Designing a minibinder against a Marinicauda STAS/SEC14 domain protein

A site that mixes exposed rings with charged groups poses two chemical problems at once: a binder has to cover the nonpolar surface, and it has to offer partners to any polar groups it takes out of water. The target here, a STAS/SEC14 domain-containing protein from Marinicauda, presented such a site, with aromatic residues and a proline in loops and charged side chains nearby. All structures and binding outcomes described here were predicted by a model, not measured.

The target sequence was: MATISAGTRIVPGPAAVEYQGATVDADPARGFVLMKLSAFRSDVRARDAFDFCMEVYEEQPDRRILLDMREAYWPLETAKLAQRFREHAGRVPRSRVAVLCHEPGHDVMVAHREANVAAGHTVLYTSDEAAALAFLEAP

The starting binder, 67 residues long, was: MTKEEIKEITKAETREIVKKIKPEASDELIDELFDKIDGIVSKNYGDYRLSPENYAEVVLEEIEEME

This is the structural model for those sequences.
Amino acid sequence: MATISAGTRIVPGPAAVEYQGATVDADPARGFVLMKLSAFRSDVRARDAFDFCMEVYEEQPDRRILLDMREAYWPLETAKLAQRFREHAGRVPRSRVAVLCHEPGHDVMVAHREANVAAGHTVLYTSDEAAALAFLEAP
Amino acid sequence: MTKEEIKEITKAETREIVKKIKPEASDELIDELFDKIDGIVSKNYGDYRLSPENYAEVVLEEIEEME
């Protein structure tokens, strides 16, 4: 079989690559790039993971991302983290981004959303996997 | 073991790791940075705890930024 089944869209498949706590699955059959962030995100690890994700993402024709942040946490002050999120979001080509998170109203997630909205991305922050997928399937 | 006892063990282990990498760092500075990081994690994520290695990594990042 030359392609992977499209049955489960949120689980990284065999083509996924992991680096510095980020798993990226850019299989074009998926219809979007899956990025899953692991638990611990020091300032350096987050930077290195972001650079890796962008190296993969820049090569993709589809500008749609499912970013799973449900297991991510940052031991950084909120003001510093907001600055990092703005720096990173500005480096991403304009994209449609569904963000999976347990609590969209949490201060860290609000800062992340504000950074990505300011950078011009079309975004949804939700705990609902089906809503995230429907958002990414919209024209 | 109480939450406070676990914290104190983790703090001591973190200090040991940091001192191996930066022996010139004072115990007082290391412990202050640990408490700051623990406060951030507790505020944002509740009862989650980092490993001593994770705390040490962030403490070392903070020390480098002071330089």

In the starting model, I40 and V41 of binder helix 2 lay against target P75, while binder N44 reached target H106 and binder Y45 met target Y73 and W74. A binder loop placed L50 against target F40, Y73 and P75. Helix 3 covered target F40 with N54, E57 and V58, and presented E57 and E61 to the target stretch from S42 to R45. Every change below was made in the binder, and each variant was compared with the baseline, the best design up to that point.

With N54S, predicted affinity for the target decreased. Serine still touched target F40, as asparagine had, but a salt bridge elsewhere, between binder K36 and target E77, disappeared. The shorter side chain may have covered the ring less well. The starting design remained the baseline.

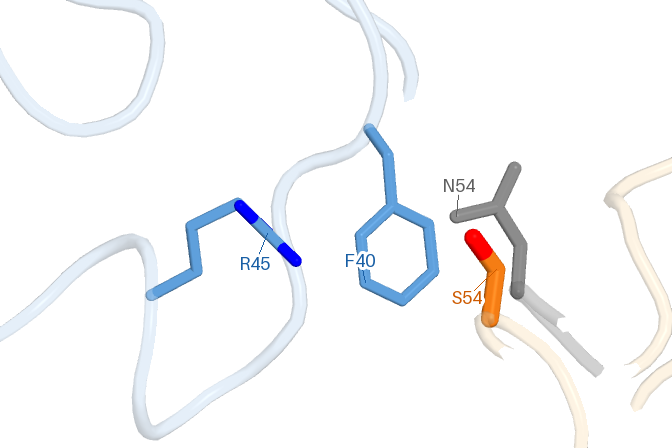
N54S is shown near target F40 and R45, with the old side chain in gray, the new one in orange and target residues in blue. The close-ups each come from a single predicted structure, whose polar contacts are dashed; a bond that most other predictions lack is treated as absent in the text.

As for E57I/E61R, the binder was predicted to hold the target far more loosely. E57 had formed a salt bridge with target R45, both glutamates had hydrogen-bonded to target S42, and E61 had also bonded to the backbone of target D43 and V44. The variant could not be placed reliably. Neither new side chain can accept hydrogen bonds as a carboxylate does, a likely cause, although the two effects were not separated here.

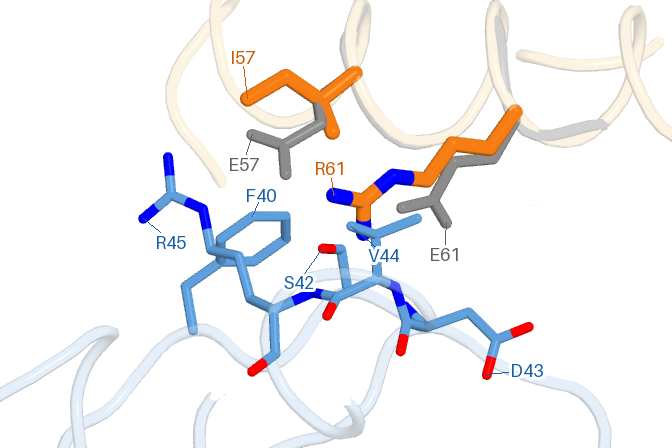
E57I/E61R is laid onto the earlier design's pose beside target F40, S42, D43, V44 and R45.

The prediction for Y45W was that it strengthened binding. Tyrosine at this helix 2 position had rested against target Y73 and hydrogen-bonded to the backbone of target W74. Tryptophan kept both interactions and added packing against target W74, H106 and V108. Its larger ring system apparently covered more surface while still supplying a hydrogen bond donor. Y45W entered the baseline.

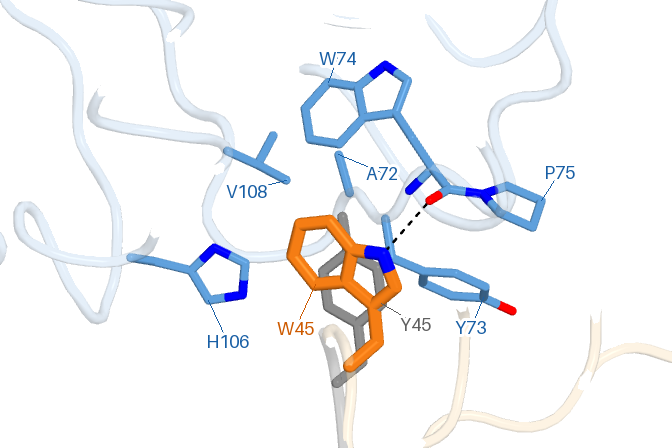
Y45W is shown with target A72, Y73, W74, P75, H106 and V108.

The call for V41T was that modelled binding went sharply down. Valine in helix 2 had sat against target P75, whereas threonine only grazed it. The two side chains are similar in size, so the likely problem was a hydroxyl replacing a methyl beside the nonpolar proline ring.

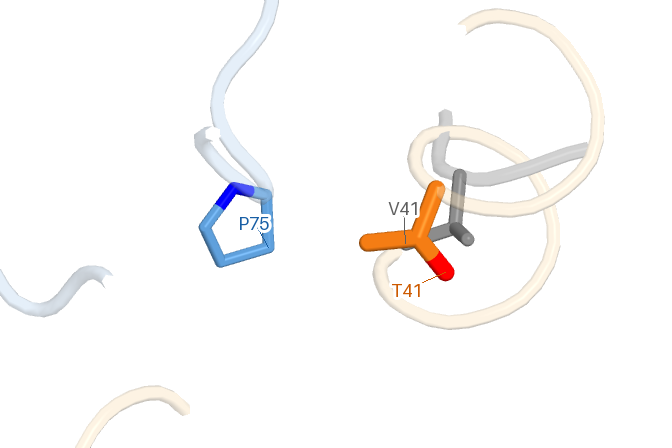
V41T is shown beside target P75.

For the I40T variant, the interface was predicted to bind far worse. Isoleucine in helix 2 had spanned target P75, L76 and E77, and with threonine the model found no dependable arrangement of the complex. A shorter, more polar side chain probably could not cover that loop.

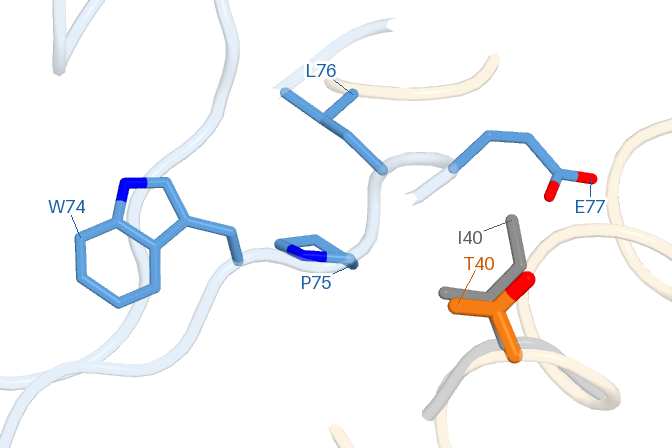
I40T is laid onto the earlier design's pose beside target W74, P75, L76 and E77.

With V58M, computed affinity fell steeply. In the baseline, this helix 3 valine leaned on target F40. The methionine variant had no trustworthy placement from which to read contacts, but the longer chain may have needed more room than the position allowed.

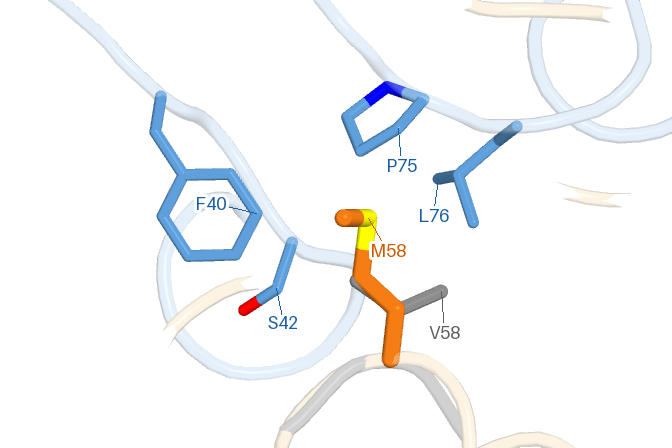
V58M is superimposed on the earlier design's pose, with target F40, S42, P75 and L76.

As for E62W, the modelled grip on the target was much looser. The helix 3 glutamate had formed a salt bridge with target K80, and tryptophan gave this up for only glancing contact with target P75 and L76. Binder L50 also lost its packing with target P75, binder E61 its packing with target S42, and binder E65 its salt bridge with target R84. The bulky ring seemed to unsettle the surrounding interface.

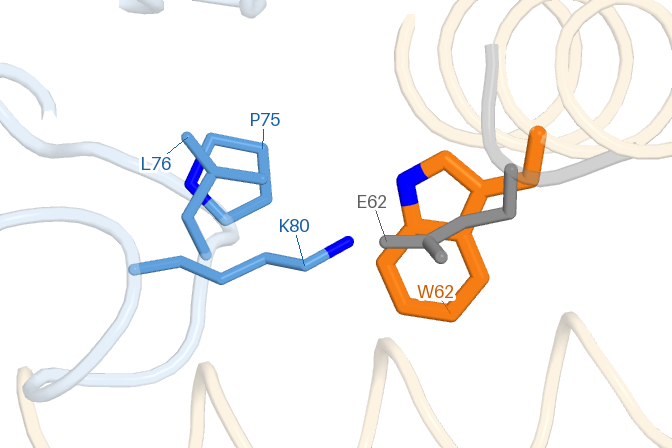
E62W is shown with target P75, L76 and K80.

The expectation for W45Y/N54M was greatly weakened binding. Returning to tyrosine removed the packing against target W74, H106 and V108, while methionine touched target F40 as asparagine had. Undoing the earlier gain plausibly explained part of the drop. N54M may have added to it, but was not tested alone on this baseline.

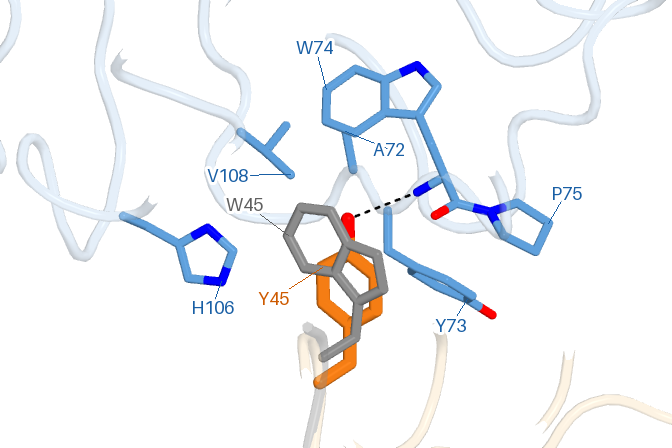
W45Y is shown with target A72, Y73, W74, P75, H106 and V108.

The call for N44D was that predicted binding went down. The helix 2 asparagine had hydrogen-bonded to target T78 and made a backbone hydrogen bond to target H106. Aspartate kept the latter and lay against the histidine, but lost the bond to T78. An amide can donate a hydrogen bond and a carboxylate cannot, which may have mattered, as may the added charge.

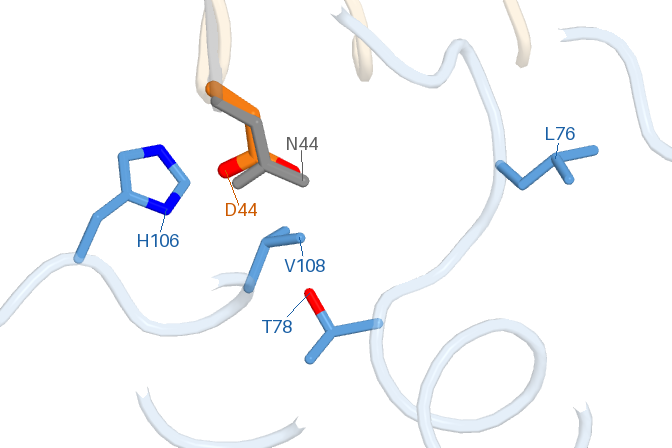
N44D is shown with target L76, T78, H106 and V108.

For the E57L variant, the computed interface bound far worse. This helix 3 glutamate had combined packing against target F40 with a hydrogen bond to target S42 and a salt bridge to target R45. Leucine could offer only the packing, which probably explained why no reliable complex emerged.

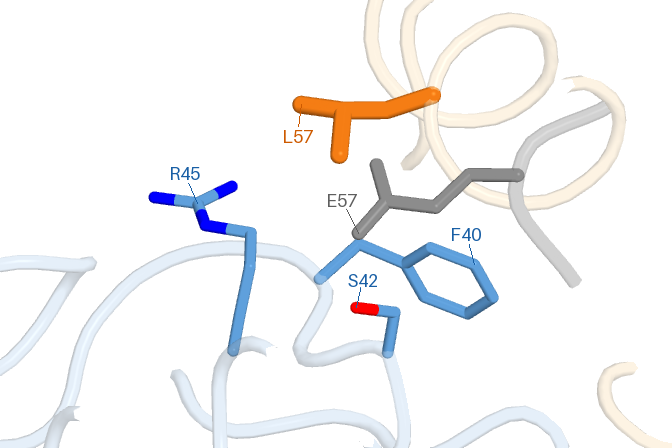
E57L is shown with target F40, S42 and R45.

With E57W, expected affinity dropped sharply. The binder's placement was again uncertain. Tryptophan might in principle stack against target F40 or R45, but it lacks the charge that had paired with the arginine. Together with the leucine result, this suggested that nonpolar surface could not stand in for the carboxylate.

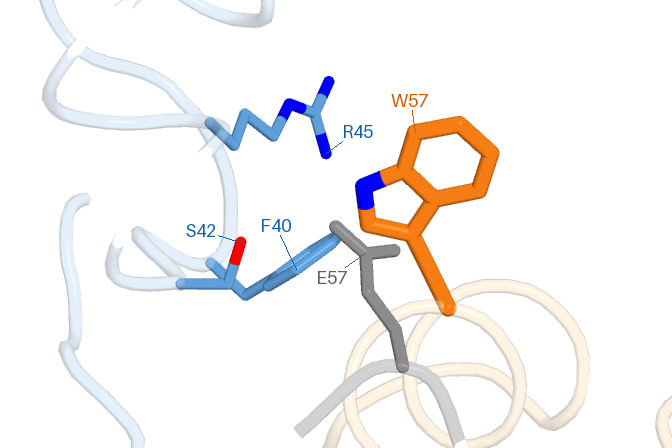
E57W is shown with target F40, S42 and R45.

As for N44S, the binder was predicted to attach far more loosely. Asparagine had linked helix 2 to target T78 and H106, and the serine variant could not be positioned with confidence. Serine may have been too short to reach the threonine. Since aspartate had also fared worse, both the length and the neutral amide of asparagine appeared useful.

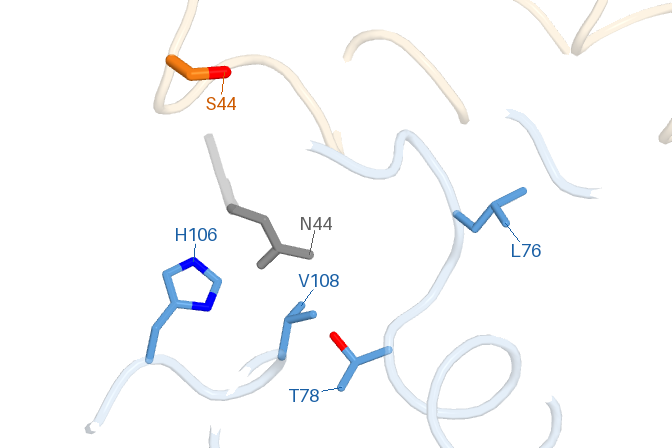
N44S is laid onto the earlier design's pose beside target L76, T78, H106 and V108.

The prediction for E65D was that it left binding about unchanged. Near the end of helix 3, aspartate kept the salt bridge to target K80, lost the one to target R84 and stayed close to the like charge of target D43. The bridge to R84 therefore seemed to contribute little. The baseline kept E65.

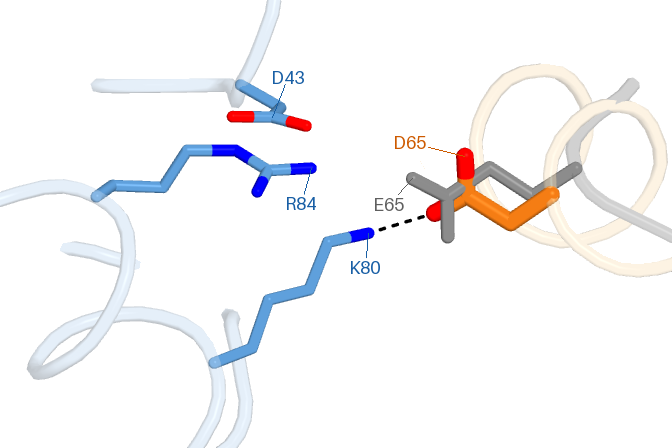
E65D is shown with target D43, K80 and R84.

The call for W45S/Y48S was that computed binding went far down. S45 retained contact with target Y73 and the bond to the target W74 backbone, but lost tryptophan's wider packing. In the loop, S48 no longer held target Y73. Binder N44 traded its backbone bond to target H106 for contacts with target W74, binder V58 gained target S42, and binder L50 lost target P75. Reduced aromatic coverage was a likely cause, though neither change could be blamed separately.

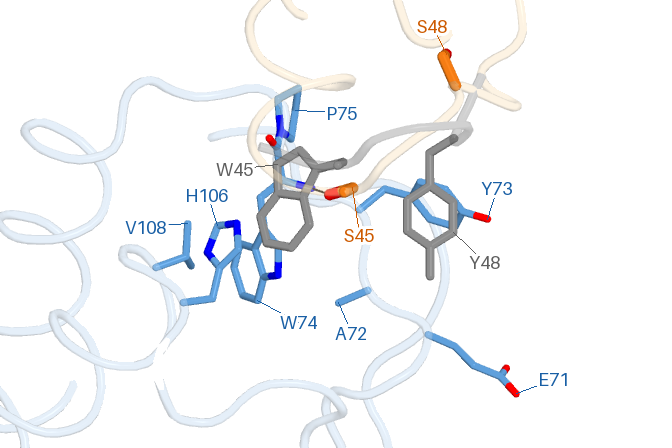
W45S/Y48S is shown with target E71, A72, Y73, W74, P75, H106 and V108.

For the N54W variant, the interface was modelled as binding much worse. Asparagine had fitted against target F40, whereas tryptophan yielded no credible bound arrangement, perhaps through crowding. Since the smaller serine had also lost ground, this helix 3 position seemed to suit a side chain of about asparagine's size.

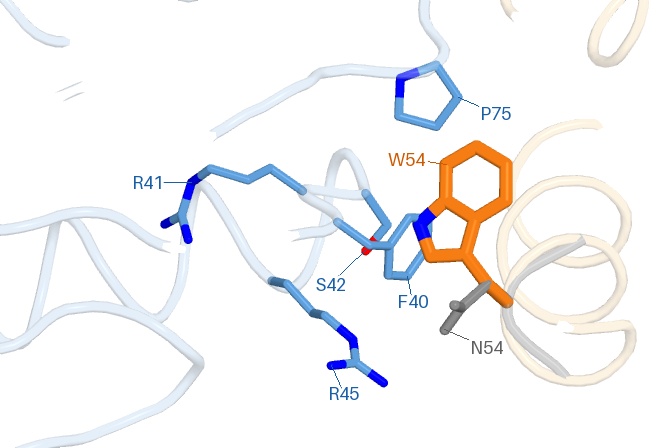
N54W is superimposed on the earlier design's pose, with target F40, R41, S42, R45 and P75.

With L50M, predicted affinity increased. Leucine and methionine at this loop position both touched target F40, Y73 and P75, so the contacts alone did not explain the gain. Methionine's flexible chain and polarizable sulfur may have fitted better among the rings. L50M joined Y45W in the baseline.

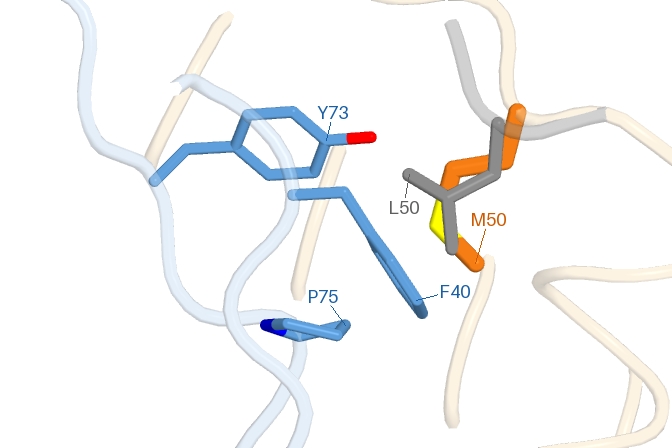
L50M is shown with target F40, Y73 and P75.

As for I37L, the computed hold on the target was far looser. Isoleucine in helix 2 had only brushed target P75, and leucine made fuller contact with it. However, binder I40 lost its packing against that proline, and binder N44 its packing against target H106. The differently branched side chain may have shifted the helix, gaining a local contact at its neighbours' expense.

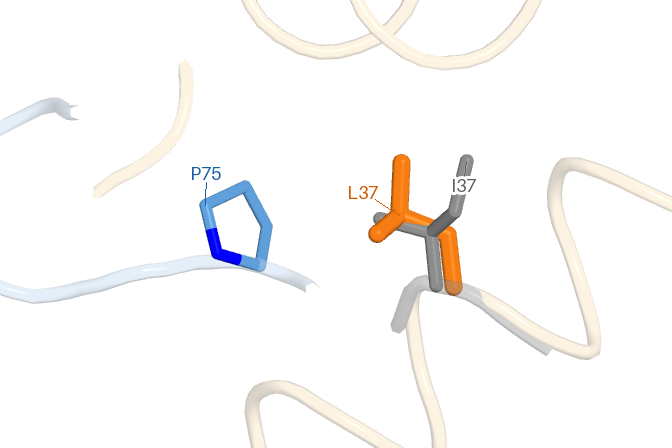
I37L is shown beside target P75.

The expectation for E61K/E62L was much weaker binding. In helix 3, E61 had hydrogen-bonded to target S42 and the backbone of target D43 and V44, while E62 had paired with target K80. The variant had no dependable placement. Lysine might have seemed a good partner for target D43, but it cannot accept hydrogen bonds from backbone amides, and leucine cannot form a salt bridge. Either loss, or both, could have been responsible.

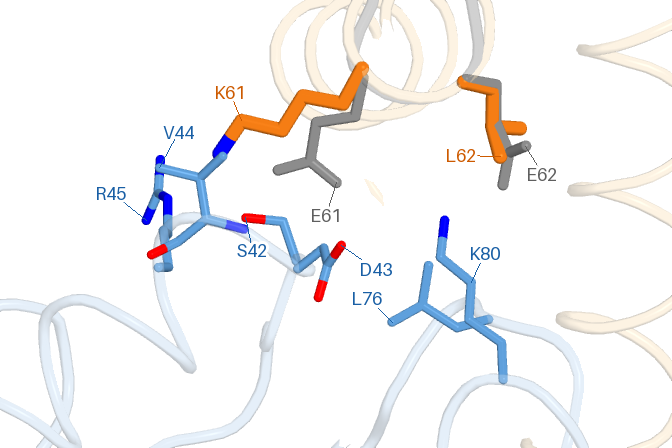
E61K/E62L is laid onto the earlier design's pose beside target S42, D43, V44, R45, L76 and K80.

The call for E13K/R49K was that predicted binding went up. Position 13 in helix 1 made no lasting target contact before or after. R49 in the loop had made none either, but K49 lay against target Y73 and formed a backbone hydrogen bond to it. Meanwhile, binder I40, Y48 and E57 lost packing against target P75, Y73 and S42, respectively. The new loop contacts offered a plausible explanation, but neither change was tested alone. Both were carried forward.

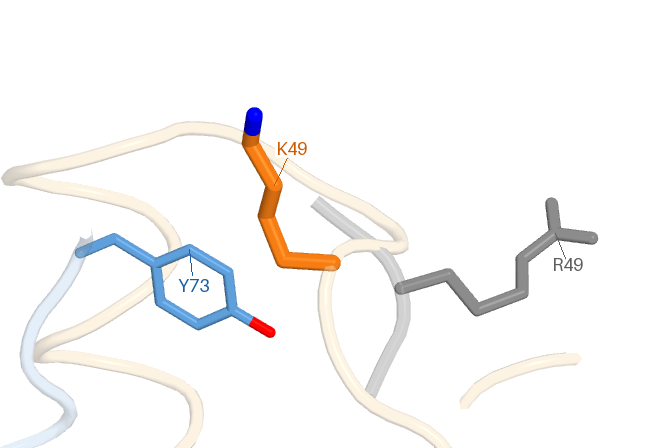
R49K is shown beside target Y73.

The best design overall was thus E13K/Y45W/R49K/L50M, which had a confidently modelled interface and was predicted to bind far better than the start. Its sequence was: MTKEEIKEITKAKTREIVKKIKPEASDELIDELFDKIDGIVSKNWGDYKMSPENYAEVVLEEIEEME

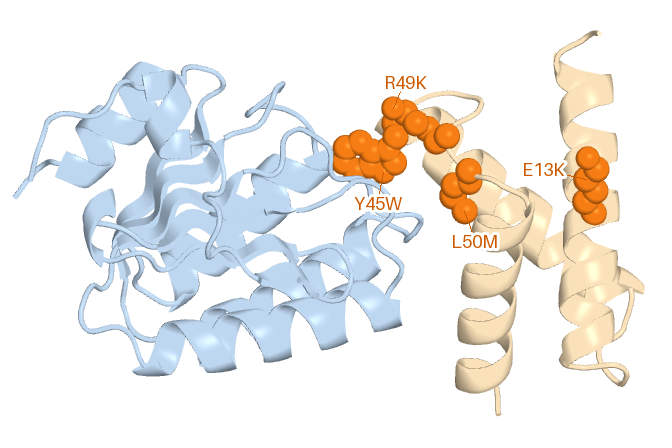
The whole final complex is shown with the target in pale blue, the binder in pale orange and the side chains that differ from the start as orange spheres.

The predictions favored a binder that covered the target's rings with closely fitted side chains. That meant tryptophan at binder position 45 against target Y73, W74, H106 and V108, methionine at 50 among target F40, Y73 and P75, and the branched, nonpolar I40, V41 and V58 alongside. Lysine at 49, introduced together with lysine at 13, supplied a further hold on target Y73.

On the polar side, the predictions favored glutamates at binder positions 57 and 61 facing target S42 through R45, with the clearest evidence at 57, since 61 was changed only in pairs. They also favored keeping asparagine at 44 and 54 and glutamate at 62, while position 65 accepted either acid. They argued against threonine at 40 or 41, added bulk at 54, 58 or 62, leucine at 37, and removal of the carboxylates that met the target's arginine, serine and backbone amides.